# Design review: a nanobody against a Selenomonas DUF2922 protein

The starting design was a 120-residue nanobody that sat with all three CDR loops against a DUF2922 domain-containing protein from Selenomonas. All structures and binding effects described here were computed, and only experiments could confirm them.

Target sequence: MKTLKMVFTLEAGGNITYSLNDPKEGLTRKEVTDVMQTMLDKKAVESAGEIATAIKDAYIYDASRLELE

Starting nanobody: QVQLQESGGGLVQAGGSLRLSCAASGSLSNVLRMGWYRQAPGKQRELVAAINFSGSPSYANSVKGRFTISRDNAANTVYLQMNSLKPEDTAVYYCNVLILNSLIRLYDYWGQGTQVTVSS

Here is the predicted structure of the unmutated complex.
Amino acid sequence: MKTLKMVFTLEAGGNITYSLNDPKEGLTRKEVTDVMQTMLDKKAVESAGEIATAIKDAYIYDASRLELE
Amino acid sequence: QVQLQESGGGLVQAGGSLRLSCAASGSLSNVLRMGWYRQAPGKQRELVAAINFSGSPSYANSVKGRFTISRDNAANTVYLQMNSLKPEDTAVYYCNVLILNSLIRLYDYWGQGTQVTVSS
């Protein structure tokens, strides 16, 4: 299963991550960081009143479970 | 597409209470934030309260301790309980839903607004 992880730096130095399940195939870093910047510009990302101020990281987390036989 | 239906506004005396409701319908997967903005005549629209994807609420300093935002995920409805209302709370209150979809497109949806008038 693939999950897009969008990691932001909060004003006081902590992090917050927004996760999007089943993102479209073929996402580029530019597409993701462009939308993350728009989220910052809209002040849409916060934790308990602490606003996110920077993009920290963006990546696809892809995990599967292998059954033992 | 998302449709927002606001209710609960009206005329109230200072010190009174109102509860605003915003029911959201349509394509509501991946809601990033739901909240309330307000705009008084001659002023810019300002954020009043929001609740984000993690369930964490936030408030403008001018309403902290008086207003409470909550969300019913099953009904896709966000509420604003407004207590200890003051004349300066008089404004049109707008519901807002922010969605990030699987195509990495960000959409803002706005309600029509509901008038809140606080008399002395």
């Amino acid at each position: 299963m693939k999950t897009l992880k969008m990691v932001f730096t909060l004003e006081a130095g902590g992090n917050i991550t927004y996760s999007l399940n089943d993102p479209k195939e073929g996402l580029t870093r530019k597409e993701v960081t462009d939308v993350m910047q728009t989220m910052l510009d809209k002040k849409a990302v916060e934790s308990a009143g602490e606003i996110a101020t920077a993009i920290k990281d963006a990546y696809i987390y892809d995990a599967s479970r292998l059954e033992l036989e | 597409q998302v449709q927002l239906q606001e209710s609960g506004g009206g005329l109230v005396q200072a010190g009174g209470s109102l509860r605003l409701s915003c029911a959201a319908s349509g394509s509501l997967s991946n809601v990033l934030r739901m909240g309330w903005y307000r705009q008084a005549p001659g002023k810019q629209r300002e954020l009043v309260a929001a609740i984000n994807f993690s369930g964490s609420p936030s408030y403008a300093n001018s309403v902290k301790g008086r207003f409470t935002i909550s969300r019913d995920n099953a009904a896709n409805t966000v509420y604003l309980q407004m207590n200890s209302l003051k004349p300066e709370d008089t404004a049109v209150y707008y519901c807002n839903v922010l969605i990030l979809n699987s195509l990495i497109r960000l959409y803002d949806y706005w309600g029509q607004g509901t008038q809140v008038t606080v008399s002395s």

Numbering is sequential along each chain, not by an antibody scheme. CDR1 lay against target Tyr18, Leu20, Met39, Lys43 and Ala44. CDR2 met the target strand carrying Ile16 and Tyr18 and the loop around Glu46. CDR3 reached from target Leu4, Met6 and Lys24 to the helix bearing Val35, Thr38, Met39 and Lys42.

## 1. Positions 104 and 106

Binder isoleucine 104 was changed to leucine and leucine 106 to glutamine. Ile104 had touched target Leu4, Leu27 and Val35, and Leu106 had touched target Thr38, Met39 and Lys42. The design was inferior by the score to its parent, the starting nanobody. It could not be placed reliably, perhaps because one hydrophobic contact was reshaped while another turned polar.

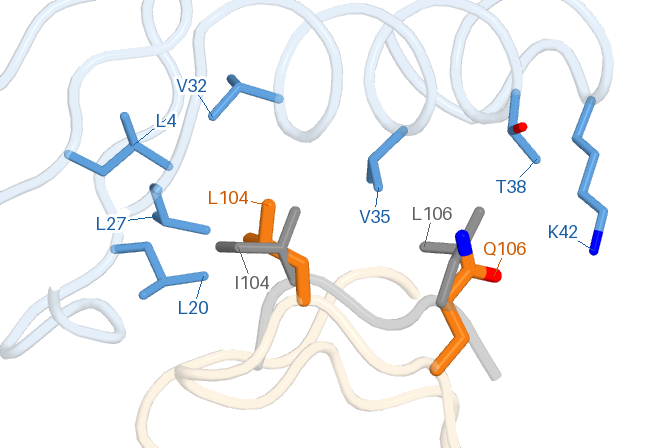
Isoleucine 104 to leucine and leucine 106 to glutamine, with old side chains gray, new ones orange, and target residues including Leu27, Val35 and Thr38 blue. Throughout, dashed lines are the polar contacts of just the one model drawn; the description keeps to bonds found in a majority of the models.

## 2. Position 104

Isoleucine 104 to glutamate altered only the side chain facing target Leu4, Leu27 and Val35. By the model, this design was less likely to bind. No dependable binding arrangement emerged, probably because burying a carboxylate among hydrocarbon side chains is costly.

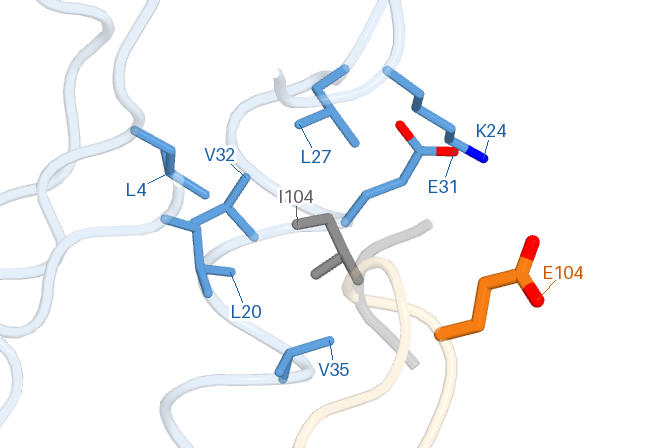
Isoleucine 104 to glutamate, near target Leu4, Leu27, Glu31 and Val35.

## 3. Positions 53 and 102

Phenylalanine 53 to tyrosine was paired with serine 102 to alanine. Phe53 had rested on target Ile16 and Tyr18, while Ser102 shared a backbone hydrogen bond with target Lys24. The pair was predicted to be harmless but no improvement, so the parent stayed. Tyr53 made no consistent contact, a loss the outcome did not reflect. Ala102 kept the backbone bond, which needed no hydroxyl.

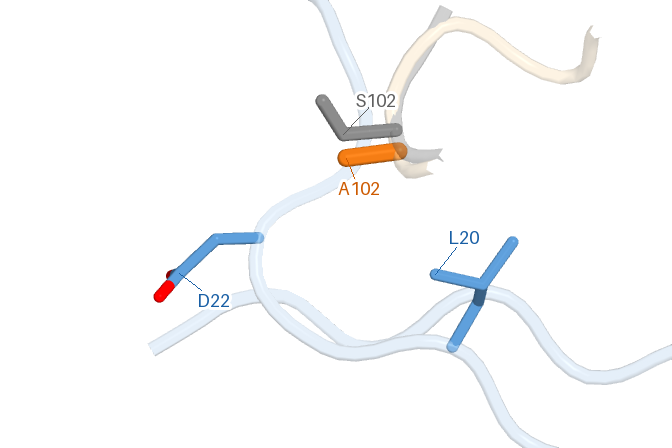
Serine 102 to alanine, beside target Leu20 and Asp22.

## 4. Positions 101 and 103

In CDR3, asparagine 101 was changed to aspartate and leucine 103 to alanine. Asn101 had grazed target Leu20, and Leu103 had leaned on target Lys24. The design was far superior by the score and became the parent.

Both new residues kept those contacts, while binder Ile104 gained target Glu31 and Val32, and binder Leu106 left target Met39. The loop may have settled better against the helix, though neither substitution could be credited alone.

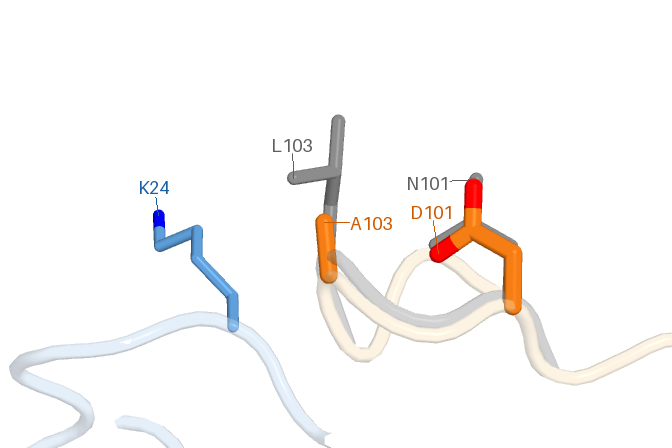
Leucine 103 to alanine and asparagine 101 to aspartate, with target Lys24.

## 5. Positions 58 and 102

Serine 58 to histidine came with serine 102 to phenylalanine. The serines had hydrogen-bonded to target Glu46 and the Lys24 backbone, respectively. This design was expected to be a weaker binder than its parent. Phe102 kept its backbone bond and added packing against Lys24, but His58 touched Glu46 without bonding to it. Losing the hydroxyl-to-carboxylate bond was a plausible cost.

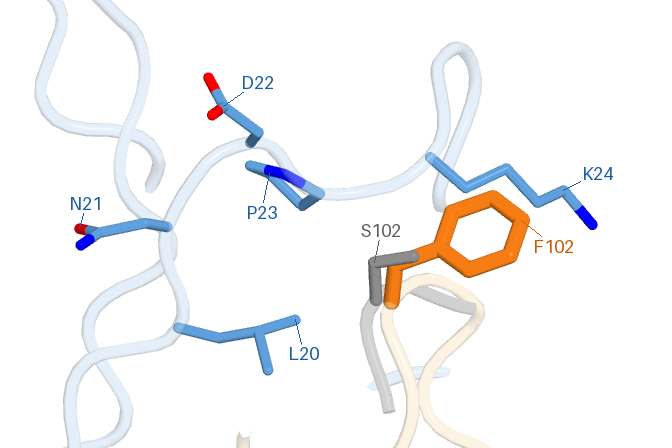
Serine 102 to phenylalanine, along target Leu20 through Lys24.

## 6. Positions 32 and 58

Leucine 32 was changed to methionine and serine 58 to asparagine. Leu32 had sat against target Tyr18 and Met39, and Ser58 had bonded to target Glu46. The substitutions were predicted to be harmful. Met32 retained both neighbours, whereas Asn58, like histidine, reached Glu46 without a hydrogen bond. Serine's short reach may have suited that bond, although methionine's flexibility could also have contributed.

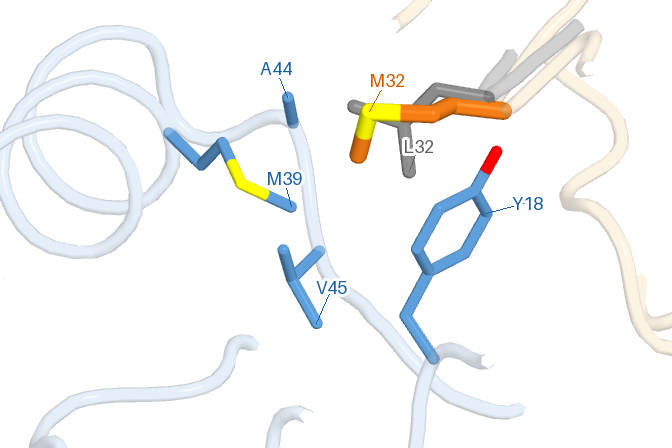
Leucine 32 to methionine, among target Tyr18, Met39, Ala44 and Val45.

## 7. Positions 32 and 106

Leucine 32 to tyrosine accompanied leucine 106 to methionine. In the parent, Leu32 touched target Tyr18 and Met39, and Leu106 touched target Lys42. The model rated the design less likely to bind. Tyr32 added target Ala44 and Met106 added target Thr38, but binder Asp108 lost its salt bridge to Lys42. The longer side chains may have shifted the interface enough to separate the charges.

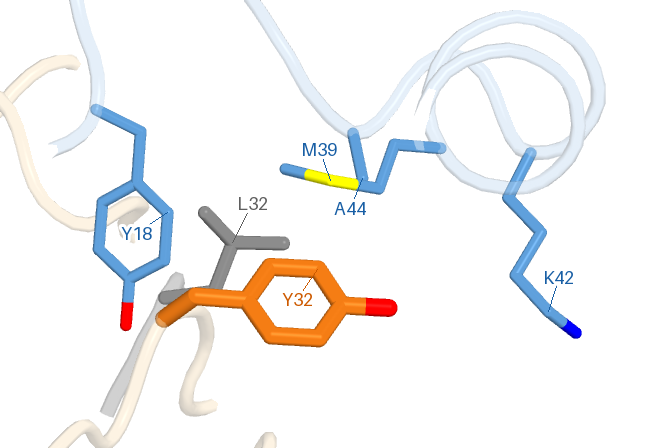
Leucine 32 to tyrosine, with target Tyr18, Met39, Lys42 and Ala44.

## 8. Positions 103 and 104

Alanine 103 was changed to glutamine and isoleucine 104 to asparagine. Ala103 had contacted target Lys24, and Ile104 had nestled among target Leu27, Glu31, Val32 and Val35. The result was far inferior by the score, with no trustworthy placement on the target. As with glutamate, a polar group at 104 probably suited this largely hydrophobic patch poorly, though Gln103 may have shared the blame.

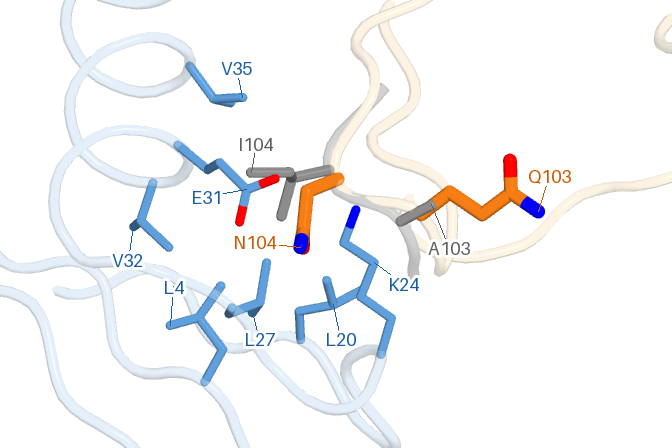
Isoleucine 104 to asparagine and alanine 103 to glutamine, near target Lys24, Leu27, Val32 and Val35.

## 9. Positions 58 and 104

Serine 58 to asparagine was combined with isoleucine 104 to leucine. Ser58 had bonded to target Glu46, and Ile104 had covered target Leu27, Glu31, Val32 and Val35. A weaker binder was predicted. Leu104 stayed in the patch, exchanging Glu31 for target Leu4, while Asn58 again made no hydrogen bond. Either the missing bond or leucine's different branching could have been responsible.

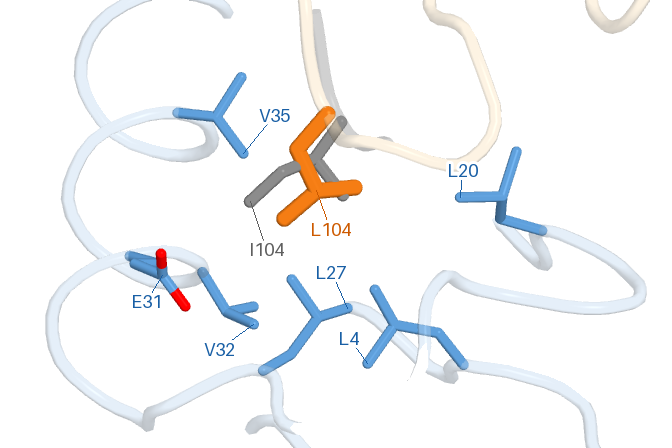
Isoleucine 104 to leucine, among target Leu4, Leu27, Val32 and Val35.

## 10. Position 102

Serine 102 to arginine replaced a residue that held target Lys24 backbone to backbone. The design was about level by the score, and the parent was retained. Arg102 kept that bond and engaged target Asp22 through packing, a salt bridge and a hydrogen bond to its backbone. The cost of ordering and desolvating a long, charged side chain may have cancelled those gains.

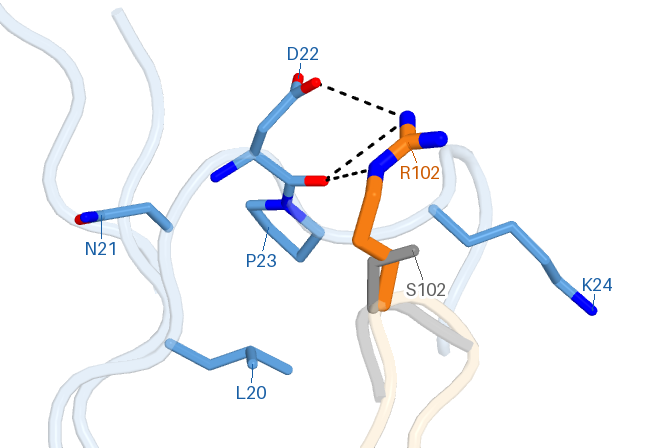
Serine 102 to arginine, beside target Asp22, Pro23 and Lys24.

## 11. Positions 33 and 102

Arginine 33 was changed to tryptophan and serine 102 to valine. Arg33 had bonded to the backbone of target Lys43 and touched Ala44, while Ser102 had bonded to target Lys24. By the model, binding became much less likely. Val102 preserved its backbone bond, but Trp33 kept only the Ala44 contact. Losing arginine's hydrogen bond seemed the likelier cause, though it was not tested separately.

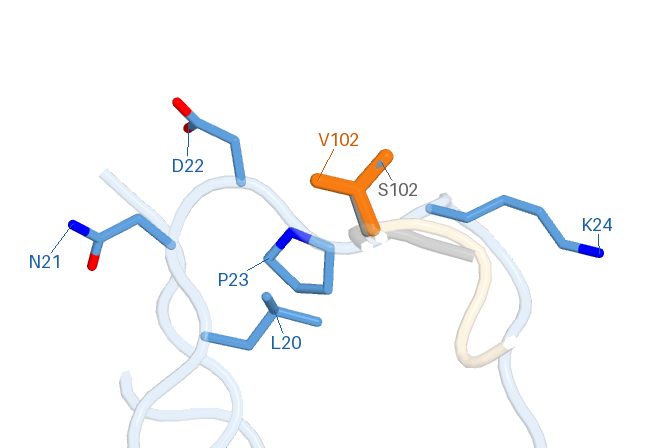
Serine 102 to valine, along target Leu20 through Lys24.

## 12. Positions 54 and 102

Serine 54 to aspartate came with serine 102 to threonine. Ser54 had lacked any lasting target contact, and Ser102 had bonded to target Lys24. The design was expected to be a much stronger binder, and both substitutions were carried forward.

Asp54 touched target Ile16 and Ser47 and hydrogen-bonded to the latter. Thr102 kept the backbone bond and added packing against target Asp22. Binder Phe53 gained target Val45, although binder Asn52 lost its bond to the target Glu46 backbone. A new anchor for CDR2 was a plausible explanation, with threonine's share unresolved.

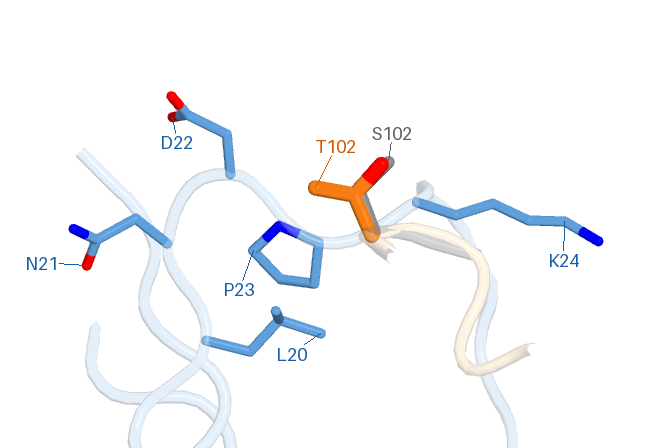
Serine 102 to threonine, beside target Asp22 and Lys24.

## 13. Position 32

Leucine 32 to isoleucine moved the branch point of the side chain facing target Tyr18 and Met39. The substitution was predicted to be helpful, and this design became the parent. Ile32 had the same partners, so the contacts did not explain the gain. Binder Leu100 lost Met39, as it had in several rejected designs, suggesting that this loss alone had not decided their outcomes.

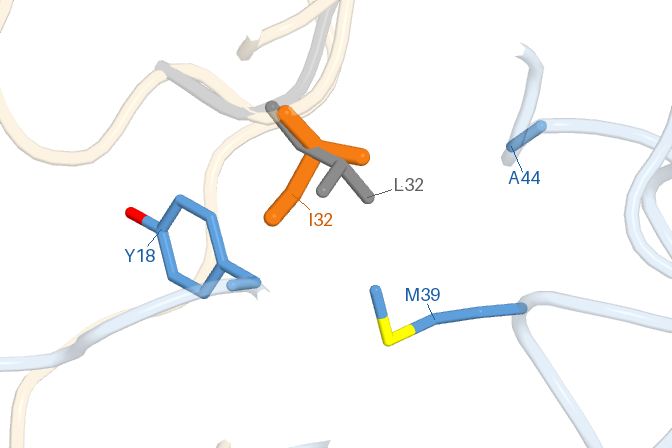
Leucine 32 to isoleucine, with target Tyr18, Met39 and Ala44.

## 14. Position 54

Aspartate 54 to asparagine removed the charge from a residue that touched target Ile16 and bonded to target Ser47. By the score, the design was far inferior. Asn54 only brushed Ile16, and a salt bridge present in the parent between binder Arg33 and target Glu46 disappeared. Since the two side chains are similar in size, the carboxylate itself appeared important for holding this target loop.

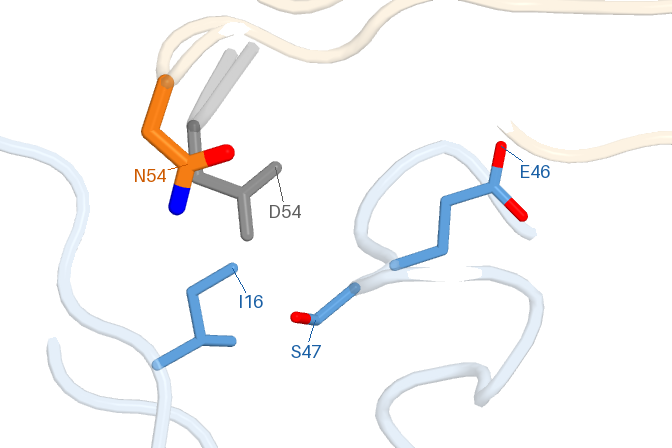
Aspartate 54 to asparagine, near target Ile16, Glu46 and Ser47.

## 15. Positions 30 and 52

Asparagine 30 was changed to isoleucine and asparagine 52 to phenylalanine. Asn30 had touched target Leu20 and bonded through its backbone to target Tyr18, while Asn52 lay against target Glu46. The pair was predicted to be harmful. Ile30 kept only Leu20. Phe52 spread over target Ala44, Val45 and Glu46, while binder Arg33 lost its salt bridge and moved its hydrogen bond from target Lys43 to Lys42. The ring may have crowded the arginine.

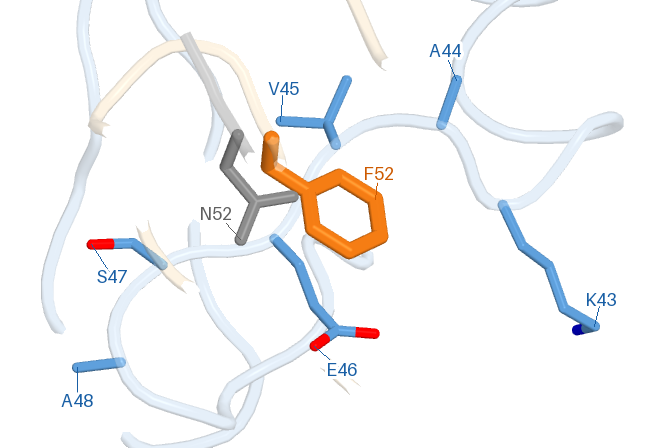
Asparagine 52 to phenylalanine, along target Lys43 through Ala48.

## 16. Positions 53 and 108

Phenylalanine 53 to alanine accompanied aspartate 108 to threonine. Phe53 had covered target Ile16, Thr17, Tyr18 and Val45, and Asp108 had formed a salt bridge with target Lys42. A much weaker binder was expected. Ala53 reached only Tyr18, and Thr108 scarcely met Lys42. Lost aromatic packing, the lost charge pair, or both probably accounted for the drop.

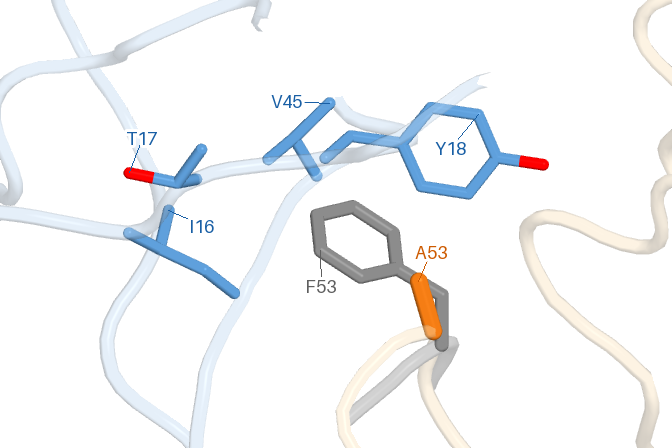
Phenylalanine 53 to alanine, against target Ile16, Thr17, Tyr18 and Val45.

## 17. Positions 31 and 33

Valine 31 was changed to arginine and arginine 33 to tyrosine. Val31 had skimmed target Tyr18, while Arg33 had engaged target Lys43, Ala44 and Glu46. The design was far less likely to bind, by the model, and its position on the target was uncertain. An arginine at 31 apparently could not stand in for the one at 33, and may have been disruptive itself.

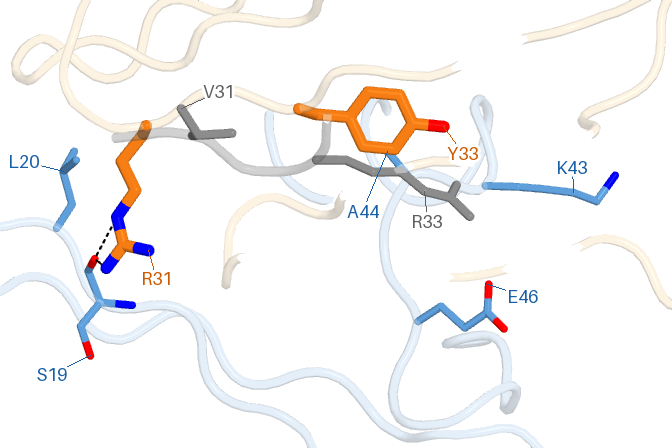
Arginine 33 to tyrosine and valine 31 to arginine, near target Leu20, Lys43, Ala44 and Glu46.

## 18. Position 54

Aspartate 54 to glycine removed the side chain that met target Ile16 and Ser47. This substitution was predicted to be very harmful. Gly54 made only glancing contact with target Ile16 and Glu46, and binder Arg33 again lost its salt bridge. Together with the asparagine result, this suggested that aspartate supported polar interactions beyond its own bond to Ser47.

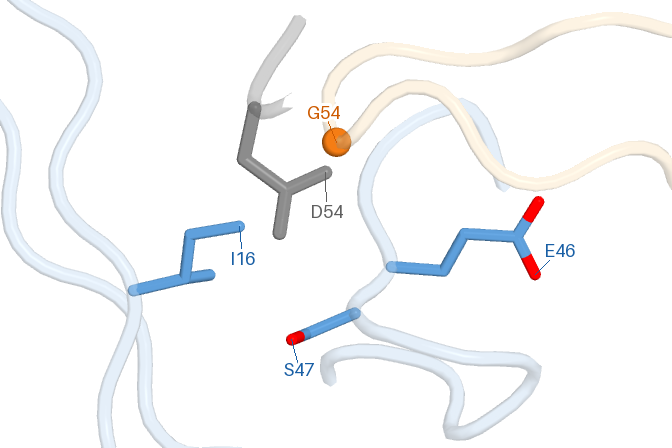
Aspartate 54 to glycine, near target Ile16, Glu46 and Ser47.

## The resulting nanobody

Design 13 was the best overall, far superior to the start by the score and with a confidently predicted interface. It carried leucine 32 to isoleucine, serine 54 to aspartate, asparagine 101 to aspartate, serine 102 to threonine and leucine 103 to alanine.

Final sequence: QVQLQESGGGLVQAGGSLRLSCAASGSLSNVIRMGWYRQAPGKQRELVAAINFDGSPSYANSVKGRFTISRDNAANTVYLQMNSLKPEDTAVYYCNVLILDTAIRLYDYWGQGTQVTVSS

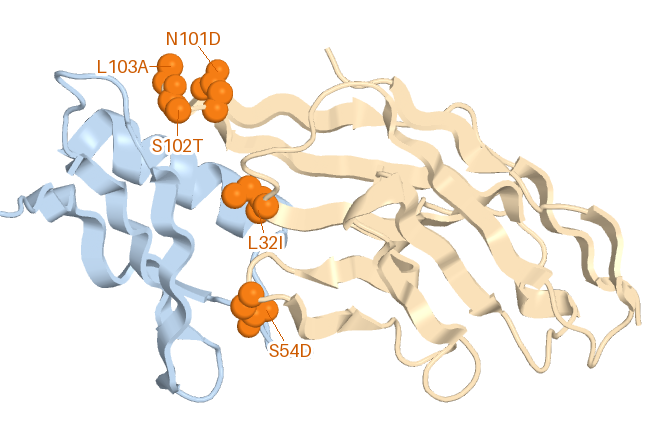
The whole final complex, with the target pale blue, the binder pale orange, and side chains that differ from the start as orange spheres.

## What the target wanted from a binder

The predictions favored hydrophobic side chains against the target's strands and helix. These were binder Ile104 among target Leu27, Val32 and Val35, binder Ile32 against target Tyr18 and Met39, and binder Phe53 over target Ile16 and Tyr18. Binder Leu100 and Leu106 completed that surface.

Around target Lys42 through Ala48, the predictions favored specific polar partners. The clearest was binder Asp54 for target Ser47. Paired substitutions also supported keeping binder Arg33 and Ser58 for target Glu46, and binder Asp108 for target Lys42. In CDR3, Asp101 and Ala103 were favored together, while position 102 kept its backbone bond with every side chain tried.

The predictions argued against polar residues at binder position 104 and against removing the carboxylate at 54. Less directly, they disfavored aromatics at 32, 33 or 52 and larger residues at 58. Extra packing generally did not compensate when these hydrogen bonds and salt bridges were given up.